Q: An exposed methionine sits amid this site on the bacterial Thoeris protein ThsB, a TIR-like domain protein.

The target is MPKRKTFYSFHFKNDVMRVQQIRNIGSLEDNKPVSANDWETVKKSGDASIKKWIDDNMDGRTCVVVLIGEETASRPWVKYEIEKAWKDGRGLLGIHIHSLNCPNNGKGSMGASPFTGLKFTDSDGKVKTIPCKNPSVNNAYNDIKDNLEKWIEEAIALRA

The starting minibinder, 63 residues long, is NSSAGFERLYDWLRENHFDEELIERFRERFGGLSDLTFKQVEELFIDFMLELQKSGEYYFFFD

Here is the predicted structure of the unmutated complex.
Amino acid sequence: MPKRKTFYSFHFKNDVMRVQQIRNIGSLEDNKPVSANDWETVKKSGDASIKKWIDDNMDGRTCVVVLIGEETASRPWVKYEIEKAWKDGRGLLGIHIHSLNCPNNGKGSMGASPFTGLKFTDSDGKVKTIPCKNPSVNNAYNDIKDNLEKWIEEAIALRA
Amino acid sequence: NSSAGFERLYDWLRENHFDEELIERFRERFGGLSDLTFKQVEELFIDFMLELQKSGEYYFFFD
Repeated sequence: MPKRKTFYSFHFKNDVMRVQQIRNIGSLEDNKPVSANDWETVKKSGDASIKKWIDDNMDGRTCVVVLIGEETASRPWVKYEIEKAWKDGRGLLGIHIHSLNCPNNGKGSMGASPFTGLKFTDSDGKVKTIPCKNPSVNNAYNDIKDNLEKWIEEAIALRA
Repeated sequence: NSSAGFERLYDWLRENHFDEELIERFRERFGGLSDLTFKQVEELFIDFMLELQKSGEYYFFFD
């Protein structure tokens, strides 16, 4: 089965040191990553250009994965990404990444889920719960490495 | 000695699965700077990655 094309949403400046640790996990390694548009780095562009960038980079991707650090849920564009993914029939998945280390600050604190306060209703009117994974404190890298493909497939299957 | 701070960061990055290309590009551009603490070296590395993301010269995440 071909590897799933995914869109990854994360807070670049806060979390890039954690996110880069998982960039080369083998289940995704053969595809060139597309630079995630960190809405924080483009926030001085107009809203329309940010939305267009998100839309263009999400196009053709079957799943959106939110990599959740301490401040991820408070970023305005993460909710746009989540809402667009659901509206377009894409998989949605959350993964808490606070247990991946930073060089100076070590592990972070668990951030709020960006899915809290949103309602996800399928075409039949049934409410769905978005999978949100919390890798183990002492083995977060390997938990993600061993499960990421499975988690993505689960998230996509929820939209079936 | 900021040289020790840079080498400490490089070791950490290699141990934590960062691409060697990214490490080498950072070292070539900034590795000769002096009088930086380890925290300042990490901050510089993060700012370098932000620069690359904005320019499109390096892809920071998976497909």

How do they meet?

A: Binder W12, F18, F45 and I46 surround that methionine, target M17, while the binder's third helix stretches from target N104 to F12. All structures and binding outcomes here come from computation, and none is a measurement.

Q: Binder Q53 and F60 both rest on target F12; Q53 also hydrogen-bonds to A36's backbone, and F60 touches Q20. Does Q53E with F60Q bind more tightly or more loosely?

A: Far more loosely, by prediction. E53 forms a salt bridge with target R23, Q60 finds no stable partner, and the binder shifts. Uncovering F12 may contribute.

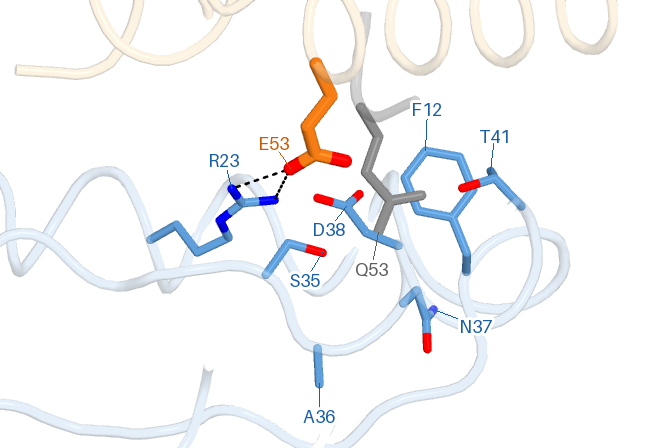
Q53E near target F12 and R23, with the old side chain gray, the new orange and target residues blue. The close-ups each come from a single predicted structure, whose polar contacts are dashed; only those that persist from model to model count as bonds in the text.

Q: Binder F45 lies against target M17, and F60 against F12 and Q20. Would you expect F45M with F60A to loosen the hold?

A: No, the predicted hold tightens, and this becomes the parent, the base for further mutations. M45 keeps M17, A60 grazes target R23, and binder Q53 gains a hydrogen bond to target D38. F60's ring seems dispensable here, though neither mutation can be credited alone.

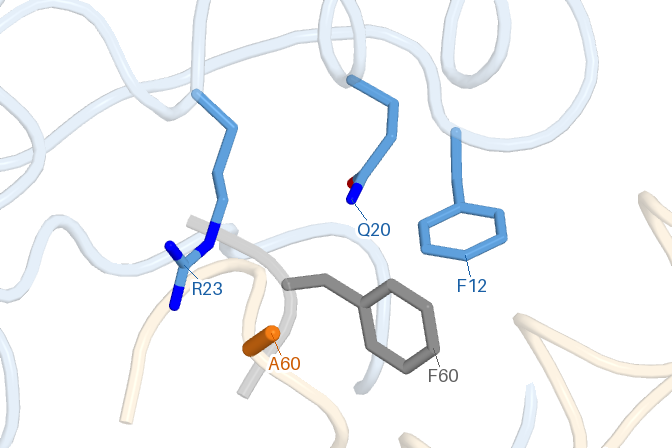
F60A with target F12, Q20 and R23.

Q: Binder L50 touches target F12, and D63 now skims K32 and P33. Is L50E with D63N stronger or weaker than the parent?

A: Stronger in the model, so both carry forward into a new parent. E50 lies against target F12 and K13, while N63 brushes R23, N24 and N31. Glutamate plausibly offers carbons to the ring and a complementary charge to the lysine.

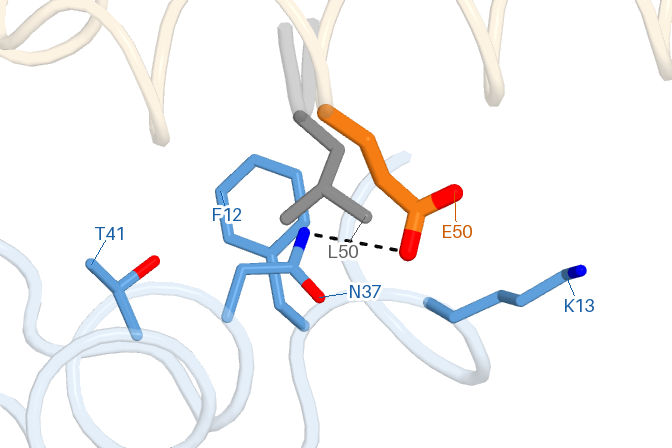
L50E with target F12 and K13.

Q: Binder F38 contacts target P103 and N104, and Y59 grazes P33. Is binding tighter or looser with F38P and Y59D?

A: Much looser, as modelled. In a shifted pose, P38 keeps a backbone hydrogen bond to N104 without the ring's packing, and D59 has no lasting contact. Proline may also strain the helix.

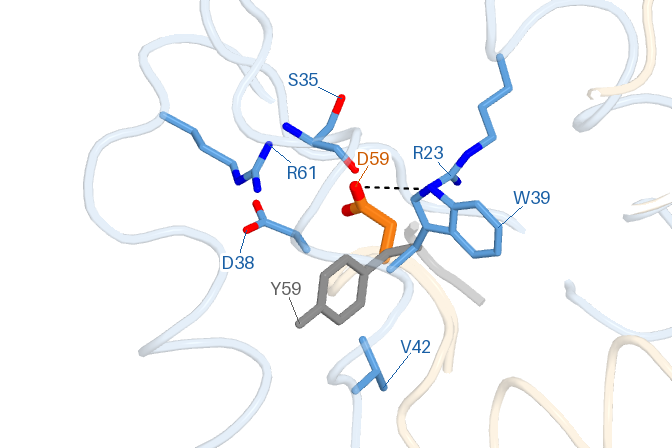
Y59D near target R23 and D38, with the old binder laid onto the new pose.

Q: Binder L9 touches target P103. Would L9I loosen the hold when paired with Y59D, at the edge of target P33?

A: Yes, the predicted loss is large, and no reliable pose emerges to explain it. Both variants containing Y59D fare badly, but neither isolates it.

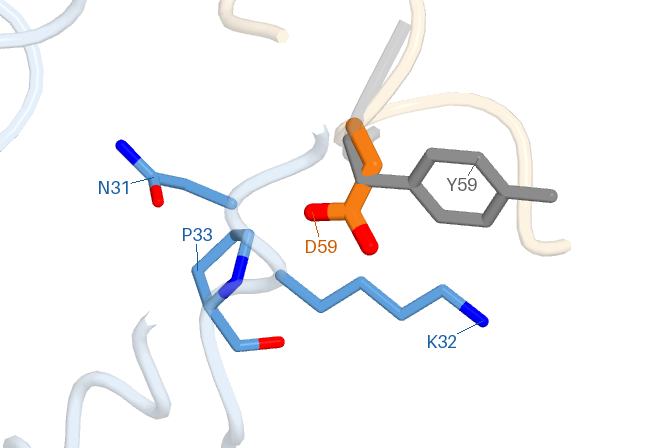
Y59D near target N31, K32 and P33, with the variant laid onto the parent's pose.

Q: Binder L13 brushes target M17, and E50 meets F12 and K13. Is L13I with E50W stronger or weaker?

A: Weaker, by prediction. The pose moves, I13 makes no steady contact, and W50 keeps F12 but loses K13, perhaps for want of a negative charge.

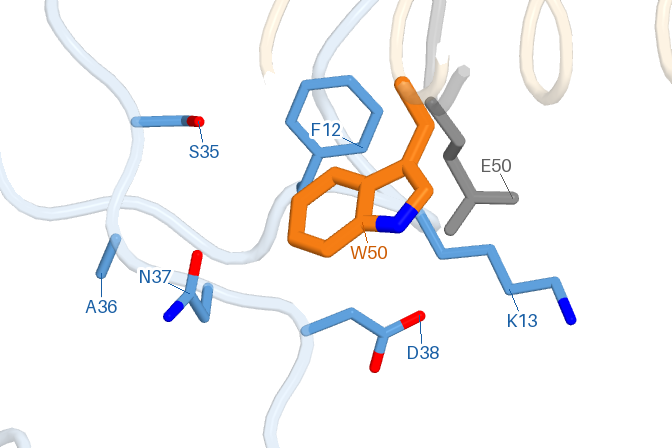
E50W with target F12 and K13.

Q: Binder Q53 touches target F12, while Y58 covers F12 and V16 and hydrogen-bonds to Q20. Does Q53V with Y58L bind more tightly or more loosely?

A: More loosely in the model. V53 only skims target S35, and L58 skims P33. The shorter side chains probably cannot cover F12, and leucine lacks tyrosine's hydrogen-bonding hydroxyl.

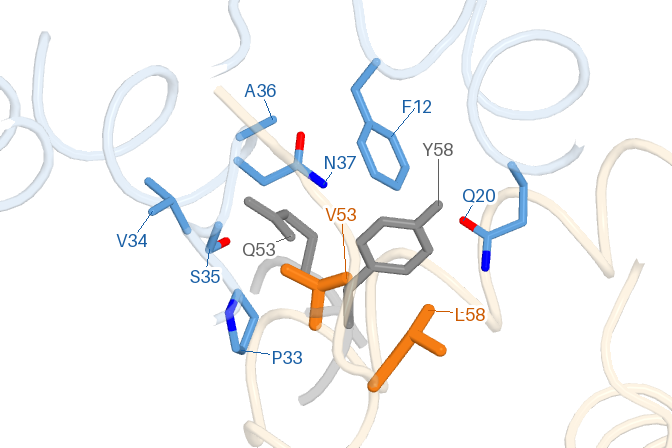
Q53V and Y58L with target F12, Q20, P33 and S35.

Q: Binder H17 touches target Y141 and makes a backbone hydrogen bond with R23; F62 sits against Y8, V19 and R23. Would H17F with F62V loosen the hold?

A: Yes, the computed hold is far looser. The binder shifts, with F17 keeping only Y141 and V62 touching target Y8 and L28. Losing both links to R23 may matter.

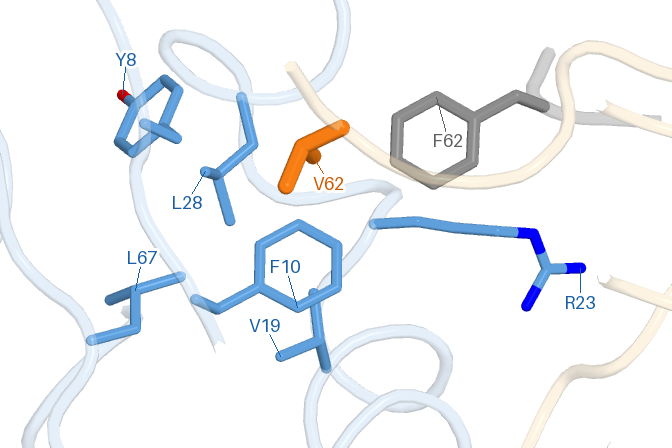
F62V near target Y8, V19, R23 and L28, with the old binder laid onto the new pose.

Q: With binder L9 on target P103 and Y59 just reaching P33, is L9V with Y59V stronger or weaker?

A: Predicted to be much weaker. V59 gains packing on P33 and a backbone hydrogen bond with target R23, but V9 leaves P103 as the pose changes. Both substitutions of L9 branch near the backbone, which may suit this helix poorly.

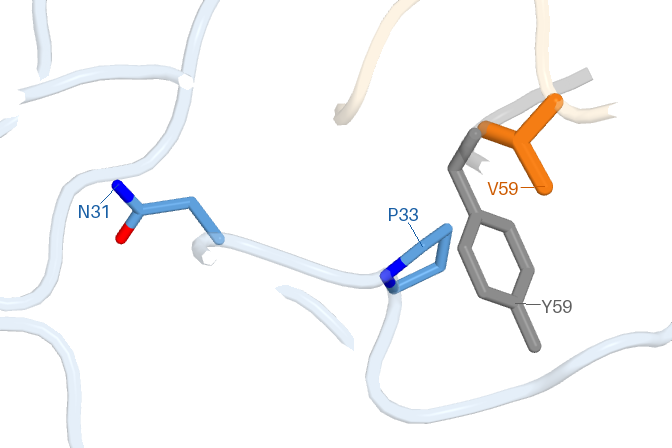
Y59V with target N31 and P33.

Q: Binder F38 and E42 both press on target P103 and hydrogen-bond to N104. Is binding tighter or looser with F38A and E42K?

A: Far looser, according to the model, which cannot place the binder with confidence. Removing a ring and a hydrogen-bond acceptor together probably dismantles this patch.

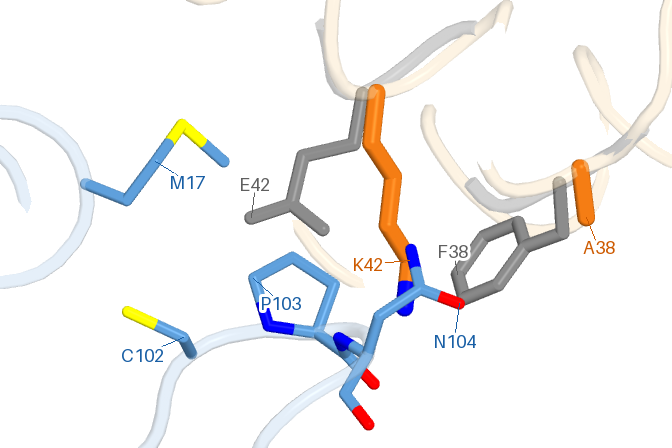
E42K and F38A near target P103 and N104, with the variant laid onto the parent's pose.

Q: Binder K39 leans on target N104, and M49 on F12, V16 and M17. Should K39H with M49K loosen the hold?

A: Yes, sharply, in the prediction. There is no dependable pose, but burying a charge among three hydrophobic residues is a likely cost.

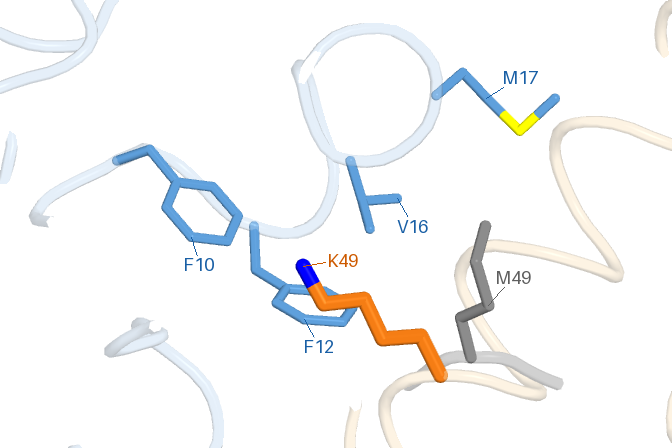
M49K near target F12, V16 and M17, with the variant laid onto the parent's pose.

Q: Binder F18 spans target M17, Q20 and Q21, and K39 meets N104. Which describes F18D with K39Y, stronger or weaker?

A: Much weaker, as computed. In an altered pose, Y39 still meets N104, while D18 keeps only Q20, with a hydrogen bond. That bond seems a poor exchange for the ring's broad coverage.

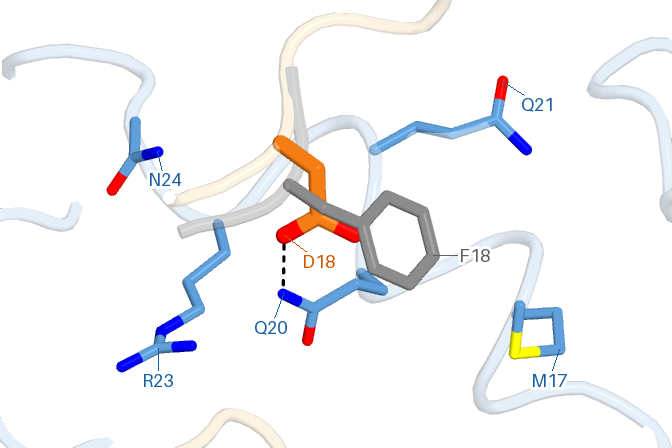
F18D with target M17, Q20 and Q21.

Q: Binder D19 forms a salt bridge with target R23, beside F18 on the M17 patch. Does F18Y with D19E bind more tightly or more loosely?

A: More loosely, by prediction. Y18 hydrogen-bonds to M17's backbone, and E19 keeps the bridge and adds a bond to target N24. However, the pose shifts and the ring no longer packs against M17, which may outweigh the new bonds.

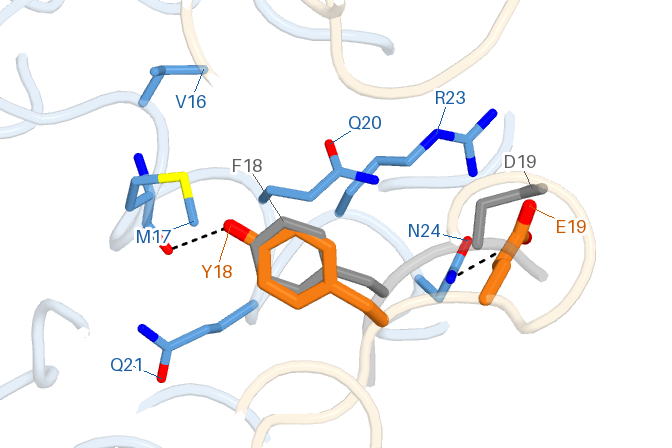
F18Y and D19E with target M17, Q20, R23 and N24.

Q: Binder H17 contacts target R23 and Y141, and K39 contacts N104. Would you expect H17E with K39E to loosen the hold?

A: Yes, the modelled hold weakens greatly. Without a trustworthy pose, contacts cannot explain why.

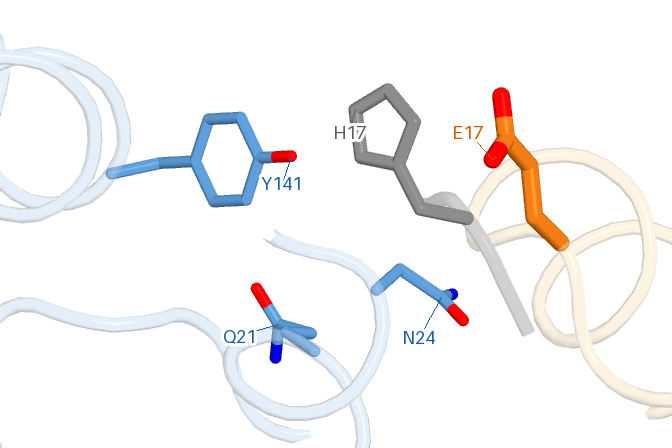
H17E near target Q21, N24 and Y141, with the variant laid onto the parent's pose.

Q: Given binder F18 on target M17, Q20 and Q21, and D19 paired with R23, is F18L with D19E stronger or weaker?

A: Far weaker in the model. L18 reaches only Q20, and E19 has no stable partner. D19E costs less alongside tyrosine, suggesting that an aromatic ring at binder position 18 helps seat this loop.

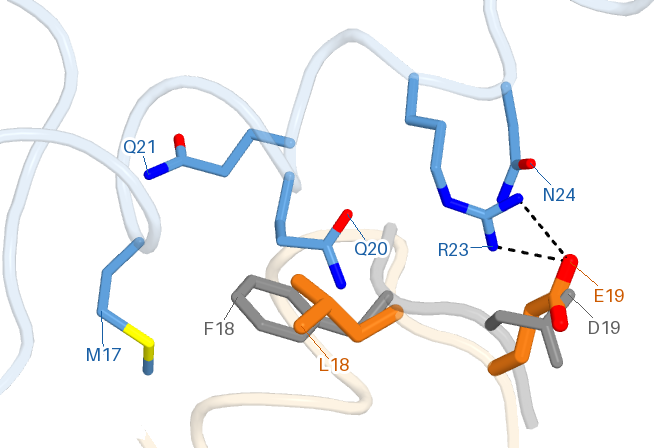
F18L and D19E with target M17, Q20, Q21 and R23.

Q: Binder F38 covers target P103 and N104, and E50 touches F12 and K13. Is binding tighter or looser with F38P and E50K?

A: Predicted binding is much looser. The pose moves, P38 retains only its backbone bond to N104, and K50 keeps only F12. Repulsion from K13 may compound the loss of the ring.

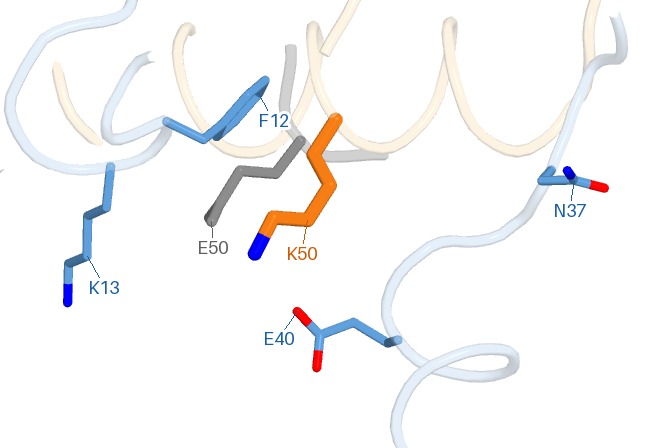
E50K with target F12 and K13.

Q: Which design comes out best overall?

A: The one carrying F45M, L50E, F60A and D63N, which has a confidently modelled interface and is predicted to bind far better than the start.

Its sequence is NSSAGFERLYDWLRENHFDEELIERFRERFGGLSDLTFKQVEELMIDFMEELQKSGEYYAFFN

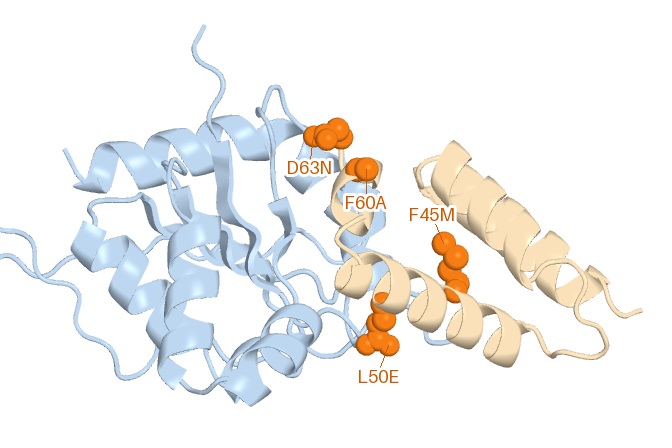
The final complex, with the target pale blue, the binder pale orange and side chains that differ from the start as orange spheres.

Q: What does this target want from a binder?

A: The predictions favor broad hydrophobic cover over target F12, V16 and M17, supplied by the binder's aromatic W12, F18 and Y58 and its flexible, uncharged M49. At target P103 and N104, they favor packing from binder L9, F38 and K39, with hydrogen bonds from E42. Acidic binder residues suit the basic ones nearby, D19 at target R23 and E50 at target K13, while binder H17 and F62 also engage R23.

Because the mutations come in pairs, these individual preferences are inferences. The predictions argue against shrinking the rings at binder positions 18, 38, 58 and 62, placing lysine at 42, 49 or 50, or giving up established packing for an extra hydrogen bond.